Scientist: Which surface does this minibinder cover? The target is a ubiquitin-like domain-containing protein from Erythranthe guttata.

Target sequence: MAAAGAQRVKEEKSEIIILNIQYNETGGQKYSFSTFTDVPLKEIFRKFCNNQDLIYGSIRFMIDGDRIRETQTPRDLKLEDGDLIDAFNDQIGGGCW

Starting binder: SALRELARYVVLAVLAFLGLPVIKLEKVTKKAAKKLEKLAKGEKSFEEVAKEIIEIVKEIYGIELSEEEEKKAEKFAKRPLENLYEDIVEAAAQ

In silico complex, binder last:
């Protein structure tokens, strides 16, 4: 069985990983999306929010307790296939506090 | 199989482009692998196979795309097919 075919695939394809988003308001259900590692994560976050009928600006996305900035890519954060991103309602609103 | 793994990559790229969750990945991949086989045999062009893969995704996910969205998705899908062609031919020969 020849193994040489895989070599050229690695040299010419964009890297794609599957990331899991866990929305904690729904009891922690996980939603899996594929993404390119050089595309800002905001792209999949917008699509996640749209799929869940949520307002994008109302959701905070976090990994390992750190908030993800909307311009960061999976490559920037060195994310790996299968990594988990937590999604929470973000309390945005005016208050005297 | 190697051909199925290549089909999986192409499908993952298409799902990422369309913003679809990967829940039906294996169903799409199984059908897409048959299209890659026809591509490797010279029976279908890159454009024809790309169009068929988009049609498979539309059918299995139960979605509709506008003419403009469909053209963009087909054009996008053609790129990984072209980039992986040598590997697809080699995998199909196994």
């Amino acid at each position: 069985m020849a193994a040489a075919g895989a070599q050229r695939v690695k040299e010419e394809k964009s890297e794609i990983i599957i990331l899991n988003i866990q929305y904690n308001e729904t009891g922690g259900q996980k939603y899996s999306f594929s993404t390119f590692t050089d595309v800002p994560l905001k792209e999949i976050f917008r699509k996640f929010c749209n799929n869940q009928d949520l307002i994008y600006g109302s959701i905070r996305f976090m990994i390992d307790g750190d908030r993800i900035r909307e311009t960061q890519t999976p490559r920037d954060l060195k994310l790996e296939d299968g990594d988990l991103i937590d999604a929470f309602n973000d309390q945005i609103g005016g208050g005297c506090w | 199989s190697a051909l199925r793994e290549l089909a999986r990559y192409v499908v993952l790229a298409v799902l990422a482009f369309l913003g679809l969750p990967v829940i039906k990945l294996e169903k799409v991949t199984k059908k897409a692998a048959k299209k890659l086989e026809k591509l490797a045999k010279g029976e279908k062009s890159f454009e024809e196979v790309a169009k068929e893969i988009i049609e498979i995704v539309k059918e299995i996910y139960g979605i509709e795309l506008s003419e403009e969205e469909e053209k963009k998705a087909e054009k996008f899908a053609k790129r990984p097919l072209e980039n992986l062609y040598e590997d697809i031919v080699e995998a199909a020969a196994q």

Colleague: The binder's first helix and following loop lie against target strands bearing Ile16, Ile18 and Ser32 through Phe36. Its fourth helix reaches the target helix carrying Arg8 and Val9. Every structure and binding outcome here comes from computation rather than experiment.

Scientist: Binder Tyr9 rests against target Lys13 and Ile16 and hydrogen-bonds to the Ser14 backbone. Does Y9M leave predicted binding unchanged?

Colleague: No, it goes down, and the complex has no reliable pose. Methionine offers neither the ring nor the hydroxyl, which probably loosens this anchor.

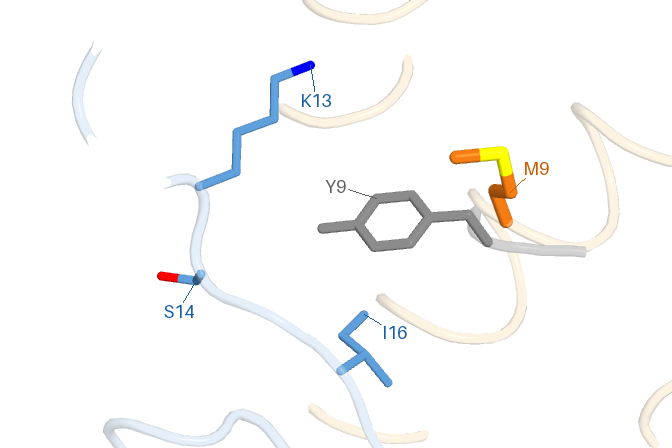
Y9M near target Lys13, Ser14 and Ile16, with the old side chain gray, the new one orange and the target's residues blue. The close-ups each come from a single predicted structure, whose polar contacts are dashed; the text follows the consensus of the predictions, so the two can differ.

Scientist: Binder Asp87 touches target Gly5 and Val9. How does D87F stack up against the starting design?

Colleague: Ahead in predicted binding, so it becomes the current lead. Phe87 makes no lasting contact, though binder Tyr9 now also packs against target Ser14. Removing a charge beside a nonpolar patch may help.

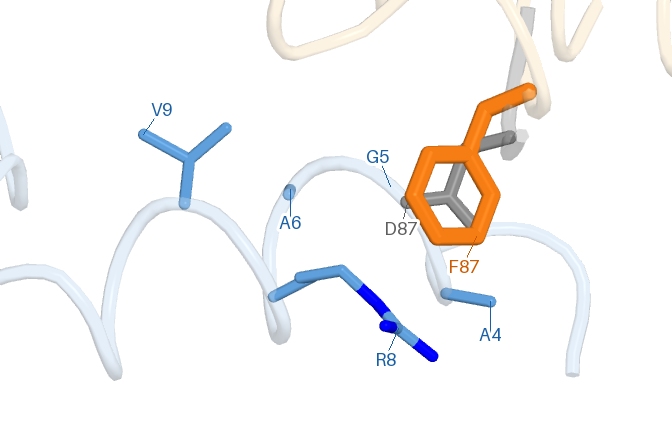
D87F near target Gly5, Arg8 and Val9.

Scientist: Binder Pro80, in the fourth helix, has no consistent target contact. With P80A added, would predicted binding get stronger?

Colleague: No, it would weaken sharply, leaving the placement uncertain. Contacts don't explain this; proline may shape the helix in a way the interface needs.

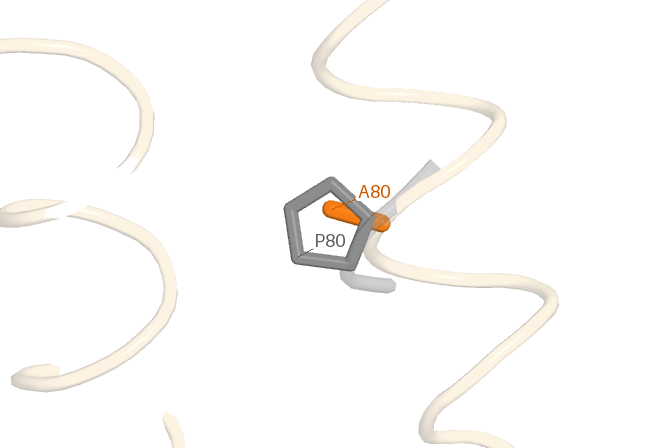
P80A, with no target residue close enough to draw.

Scientist: Binder Phe76 leans on target Phe36. Would you call F76E a stronger or weaker binder?

Colleague: Much weaker, by prediction, with no dependable pose. This design seems to need the aromatic pairing, which a charged glutamate cannot supply.

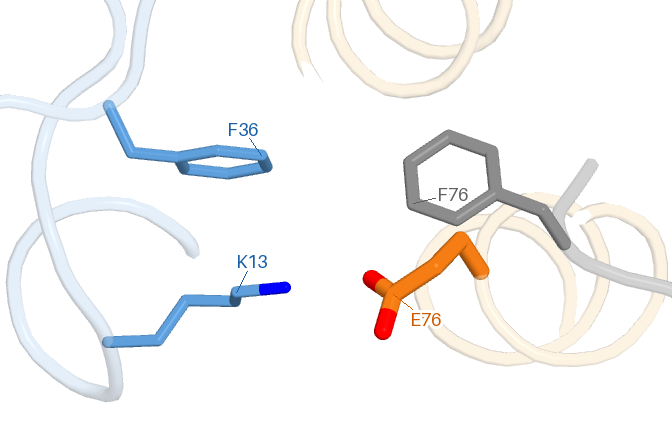
F76E near target Lys13 and Phe36.

Scientist: In the current lead, binder Leu84 has no steady hold on the target. Does L84A leave computed binding unchanged?

Colleague: No, it falls. Ala84 only grazes target Val9, and binder Tyr9 loses its hydrogen bond and packing with target Ser14. Leucine's bulk may support the interface indirectly.

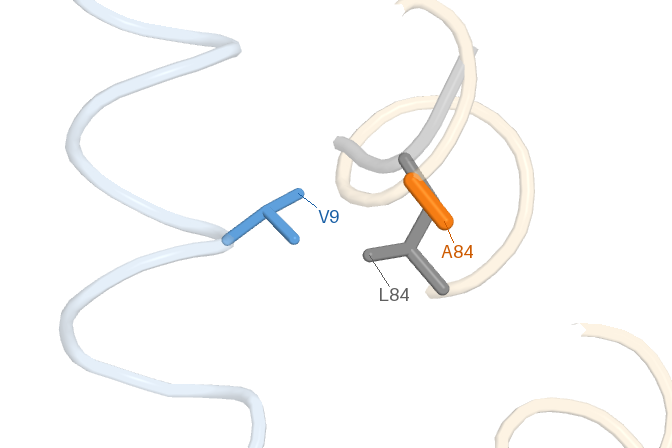
L84A near target Val9, with the old binder laid onto the new pose.

Scientist: Binder Leu12 packs against target Ile16, Ile18 and Ser34, with a backbone hydrogen bond to Ser34. How does L12T compare with the current lead?

Colleague: Far behind in the predictions, with no settled placement. Threonine is shorter, more polar and less suited to helices, so it probably covers those isoleucines poorly.

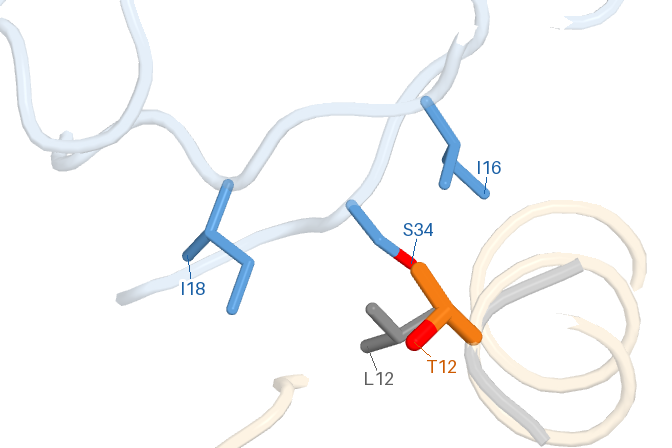
L12T near target Ile16, Ile18 and Ser34, with the variant laid onto the earlier design's pose.

Scientist: Binder Tyr9 now touches target Ser14 and Ile16, keeping its hydrogen bond. If the binder carried Y9F, would you expect stronger binding?

Colleague: No, predicted binding drops steeply and the pose is unreliable. Only the hydroxyl is gone, which suggests its bond to the target's Ser14 backbone matters. Methionine lacks it too.

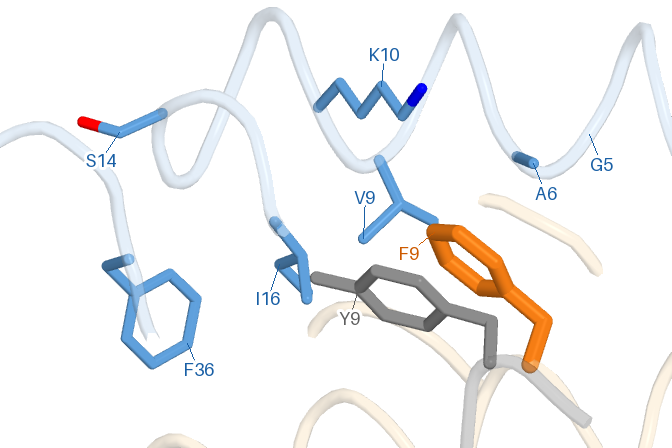
Y9F near target Val9, Ser14 and Ile16.

Scientist: Binder Ala2 has no regular contact, while Val22 packs against target Ile18, Ser32, Phe33 and Ser34 and pairs backbones with Ser32. Is A2M/V22W stronger or weaker?

Colleague: Much weaker as modelled, with no convincing pose. Tryptophan could crowd the backbone pairing, but the two mutations' effects can't be separated.

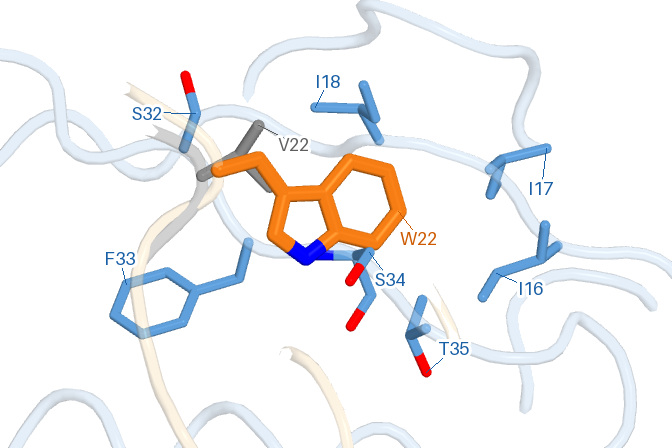
V22W near target Ile18 and Ser32 through Ser34, with the variant laid onto the earlier design's pose.

Scientist: Back to binder Leu84, which lacks a steady contact. Does L84V leave predicted binding unchanged?

Colleague: No, it declines. Val84 forms no lasting contact, binder Tyr9 lets go of target Ser14, and binder Leu12 loses target Ile16. Like alanine, valine may be too short to keep the binder seated.

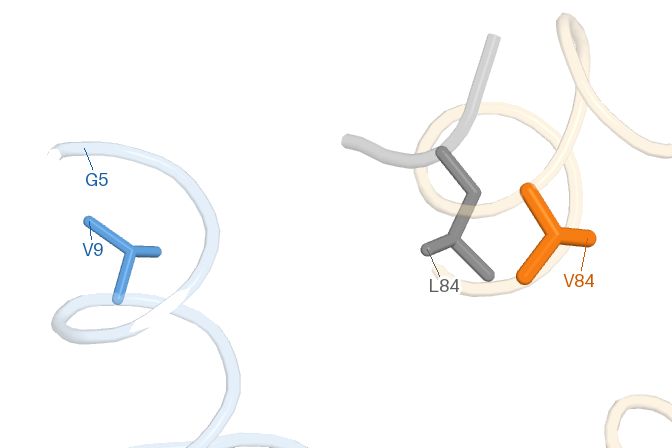
L84V near target Gly5 and Val9.

Scientist: Neither binder Phe17 nor Glu37 consistently touches the target. Where does F17V/E37K stand against the current lead?

Colleague: Behind it in computed binding. Neither new residue engages the target, while binder Tyr9 loses target Ser14 and binder Ala13 loses target Phe36. The effect looks indirect, and either mutation could be responsible.

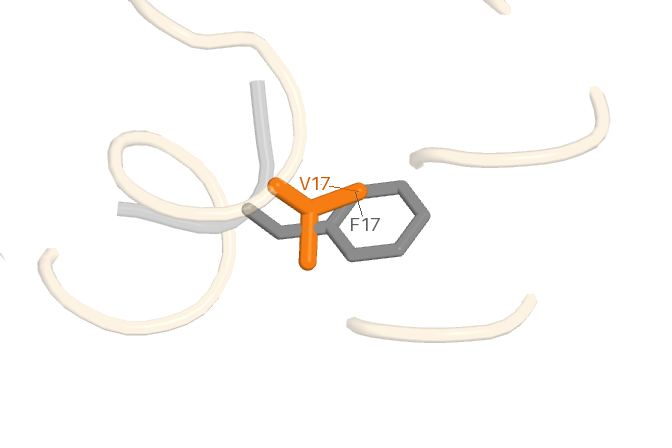
F17V, with no target residue close enough to draw.

Scientist: Binder Val22 sits against target Ile18 and the Ser32 strand. Would V22M alone strengthen predicted binding?

Colleague: No, it would weaken greatly, with no trustworthy pose. Valine's compact, branched shape suits strand-like pairing; methionine is hydrophobic too, but probably too long.

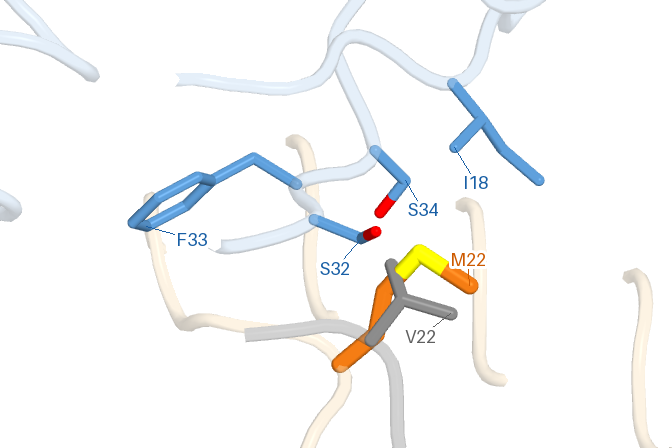
V22M near target Ile18, Ser32, Phe33 and Ser34.

Scientist: Binder Ala77 has no steady contact, and Asn83 just brushes target Glu12. Would you call A77L/N83L stronger or weaker?

Colleague: Far weaker in the prediction, and its placement is unclear. Extra bulk might disturb the fourth helix's packing, but this pair can't tell us which leucine is at fault.

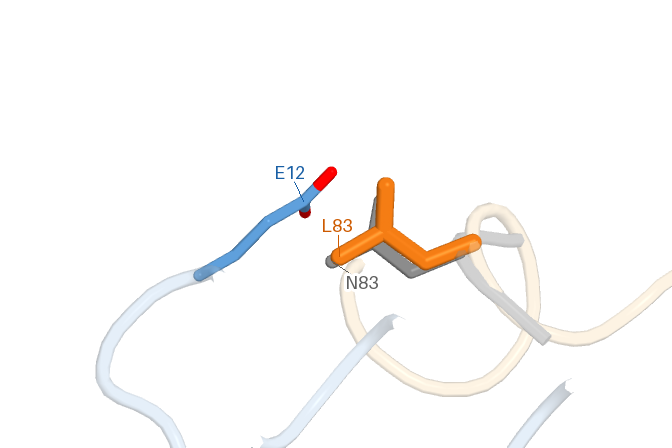
N83L near target Glu12.

Scientist: Binder Phe76 still rests on target Phe36. Does F76L leave modelled binding unchanged?

Colleague: No, it falls a long way, with no reliable pose. Since glutamate also fares badly, this design appears to need the ring's size or shape, beyond simple hydrophobicity.

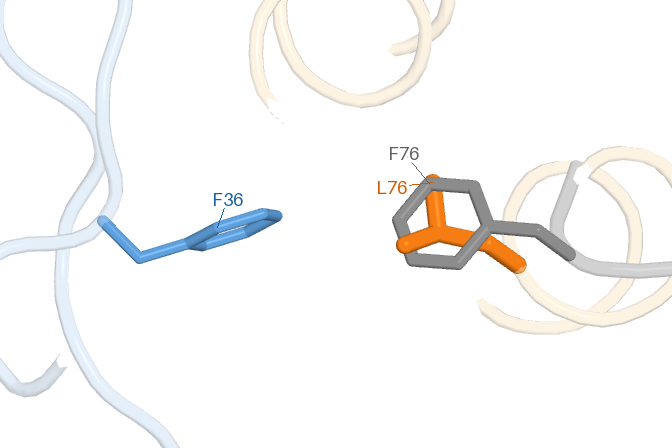
F76L near target Phe36.

Scientist: How does V22N stack up against the current lead, where binder Val22 meets target Ile18 and the Ser32 strand?

Colleague: Far behind in predicted binding, again without a settled pose. Asparagine is near valine's size but polar. Together with methionine, that suggests the site needs something both compact and nonpolar.

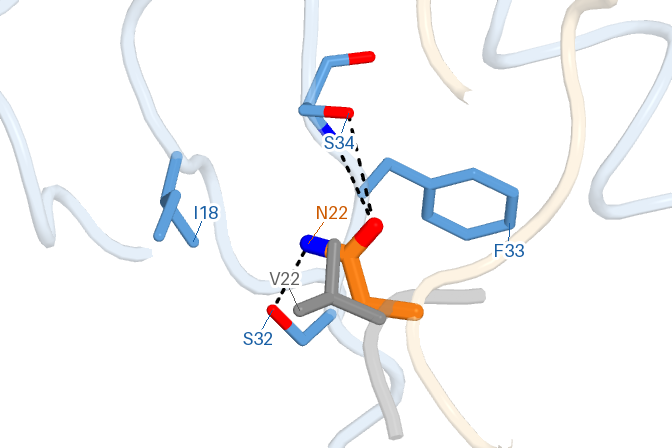
V22N near target Ile18, Ser32, Phe33 and Ser34.

Scientist: Binder Ala13 packs against target Phe36. With A13S, would computed binding get stronger?

Colleague: No, it would weaken. Ser13 only skims target Ile16 and Phe36. Binder Glu86 gains a salt bridge to target Arg8, but binder Tyr9 stops packing against target Ser14. A hydroxyl probably suits this greasy spot poorly.

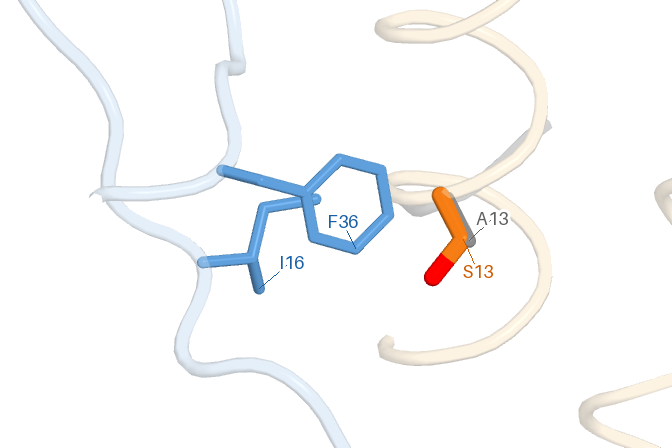
A13S near target Ile16 and Phe36.

Scientist: Take F17V/N83L, where binder Phe17 has no steady contact and Asn83 brushes target Glu12. Stronger or weaker?

Colleague: Stronger by prediction, so it becomes the current lead, retaining D87F. Leu83 packs against target Arg8, Val9 and Glu12, with a backbone hydrogen bond to Arg8, while Val17 grazes target Phe36 and Lys47. Binder Leu84 and Glu86 also engage target Arg8, by packing and a salt bridge. Binder Ala13 and Phe76 leave target Phe36, and binder Tyr9 no longer packs against target Ser14.

The grip seems to shift toward the target's helix, where leucine can cover valine and the nonpolar stems of charged side chains. Neither mutation appears alone, so the credit goes to the pair.

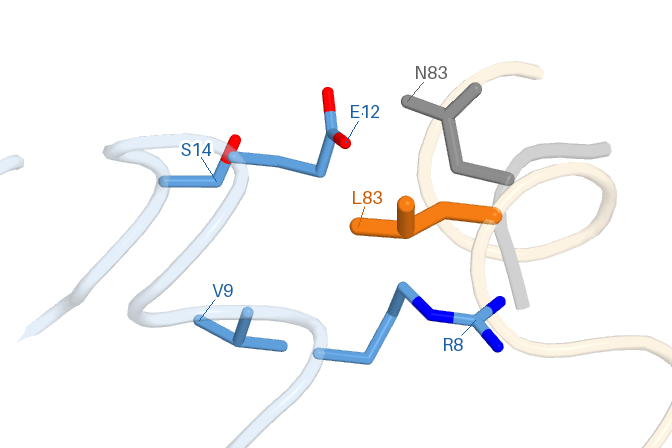
N83L near target Arg8, Val9, Glu12 and Ser14.

Scientist: Binder Leu15 only just reaches target Ser34. Does L15M leave predicted binding unchanged?

Colleague: No, it drops sharply. Met15 touches Ser34 just as lightly, but binder Leu83 loses its hold on target Arg8 and Val9. Leu15 may help position the binder's helices.

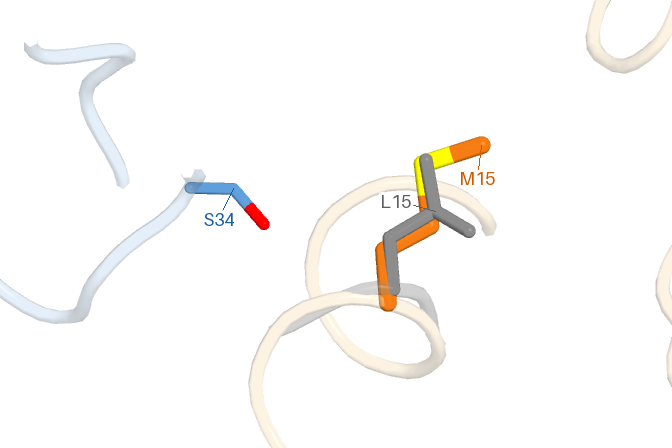
L15M near target Ser34.

Scientist: Binder Tyr9 now packs against target Val9 and Ile16 and still bonds to the Ser14 backbone. How does Y9F compare on this lead?

Colleague: Far behind in modelled binding, with no dependable pose. The hydroxyl appears to matter even with the added grip on the target's helix.

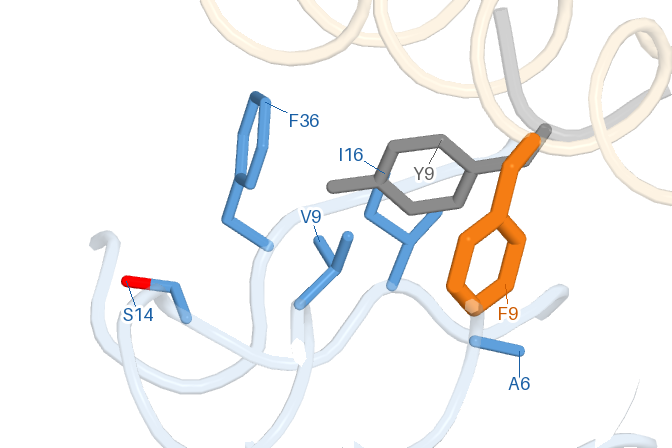
Y9F near target Val9, Ser14 and Ile16.

Scientist: Binder Phe76 now has no steady target contact. If this lead carried F76E, would predicted binding get stronger?

Colleague: Yes, and it becomes the current lead. Glu76 makes no lasting contact either, so contacts don't explain the gain. With the pairing to target Phe36 already gone, the ring is probably dispensable, and glutamate may suit an exposed position. That would explain why the same mutation hurts the earlier design.

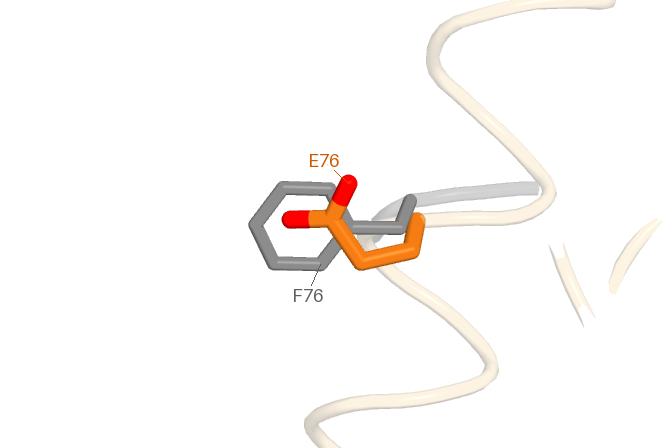
F76E, with no target residue close enough to draw.

Scientist: Which design is best overall?

Colleague: This one, F17V/F76E/N83L/D87F. It has a confidently modelled interface and is predicted to bind far better than the start.

Final binder: SALRELARYVVLAVLAVLGLPVIKLEKVTKKAAKKLEKLAKGEKSFEEVAKEIIEIVKEIYGIELSEEEEKKAEKEAKRPLELLYEFIVEAAAQ

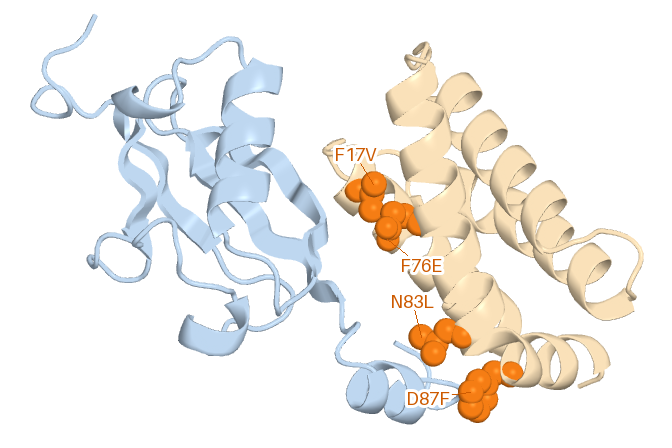
The final complex, with the target pale blue, the binder pale orange and side chains that differ from the start as orange spheres.

Scientist: So what does this target want from a binder?

Colleague: The predictions favor two anchoring regions. Along the target's strands, they favor tyrosine at binder position 9 for the bond to target Ser14, leucine at 12 over the isoleucines, and valine at 22 beside the backbone pairing with target Ser32. Binder Ala16 and Pro21 complete that face, against target Ser34, Phe36 and Phe33. Around target Gly5, Arg8 and Val9, they favor nonpolar binder Leu83, Leu84 and Phe87, with Glu86 pairing with the arginine. Leu83 has support only alongside Val17.

They disfavor removing the hydroxyl at binder position 9, polar residues at 12, 13 or 22, longer side chains at 22, and shorter ones at 84. They also favor keeping binder Leu15 and Pro80 despite little direct contact. Position 76 depends on context: phenylalanine is favored while it meets target Phe36, and glutamate once that contact is gone.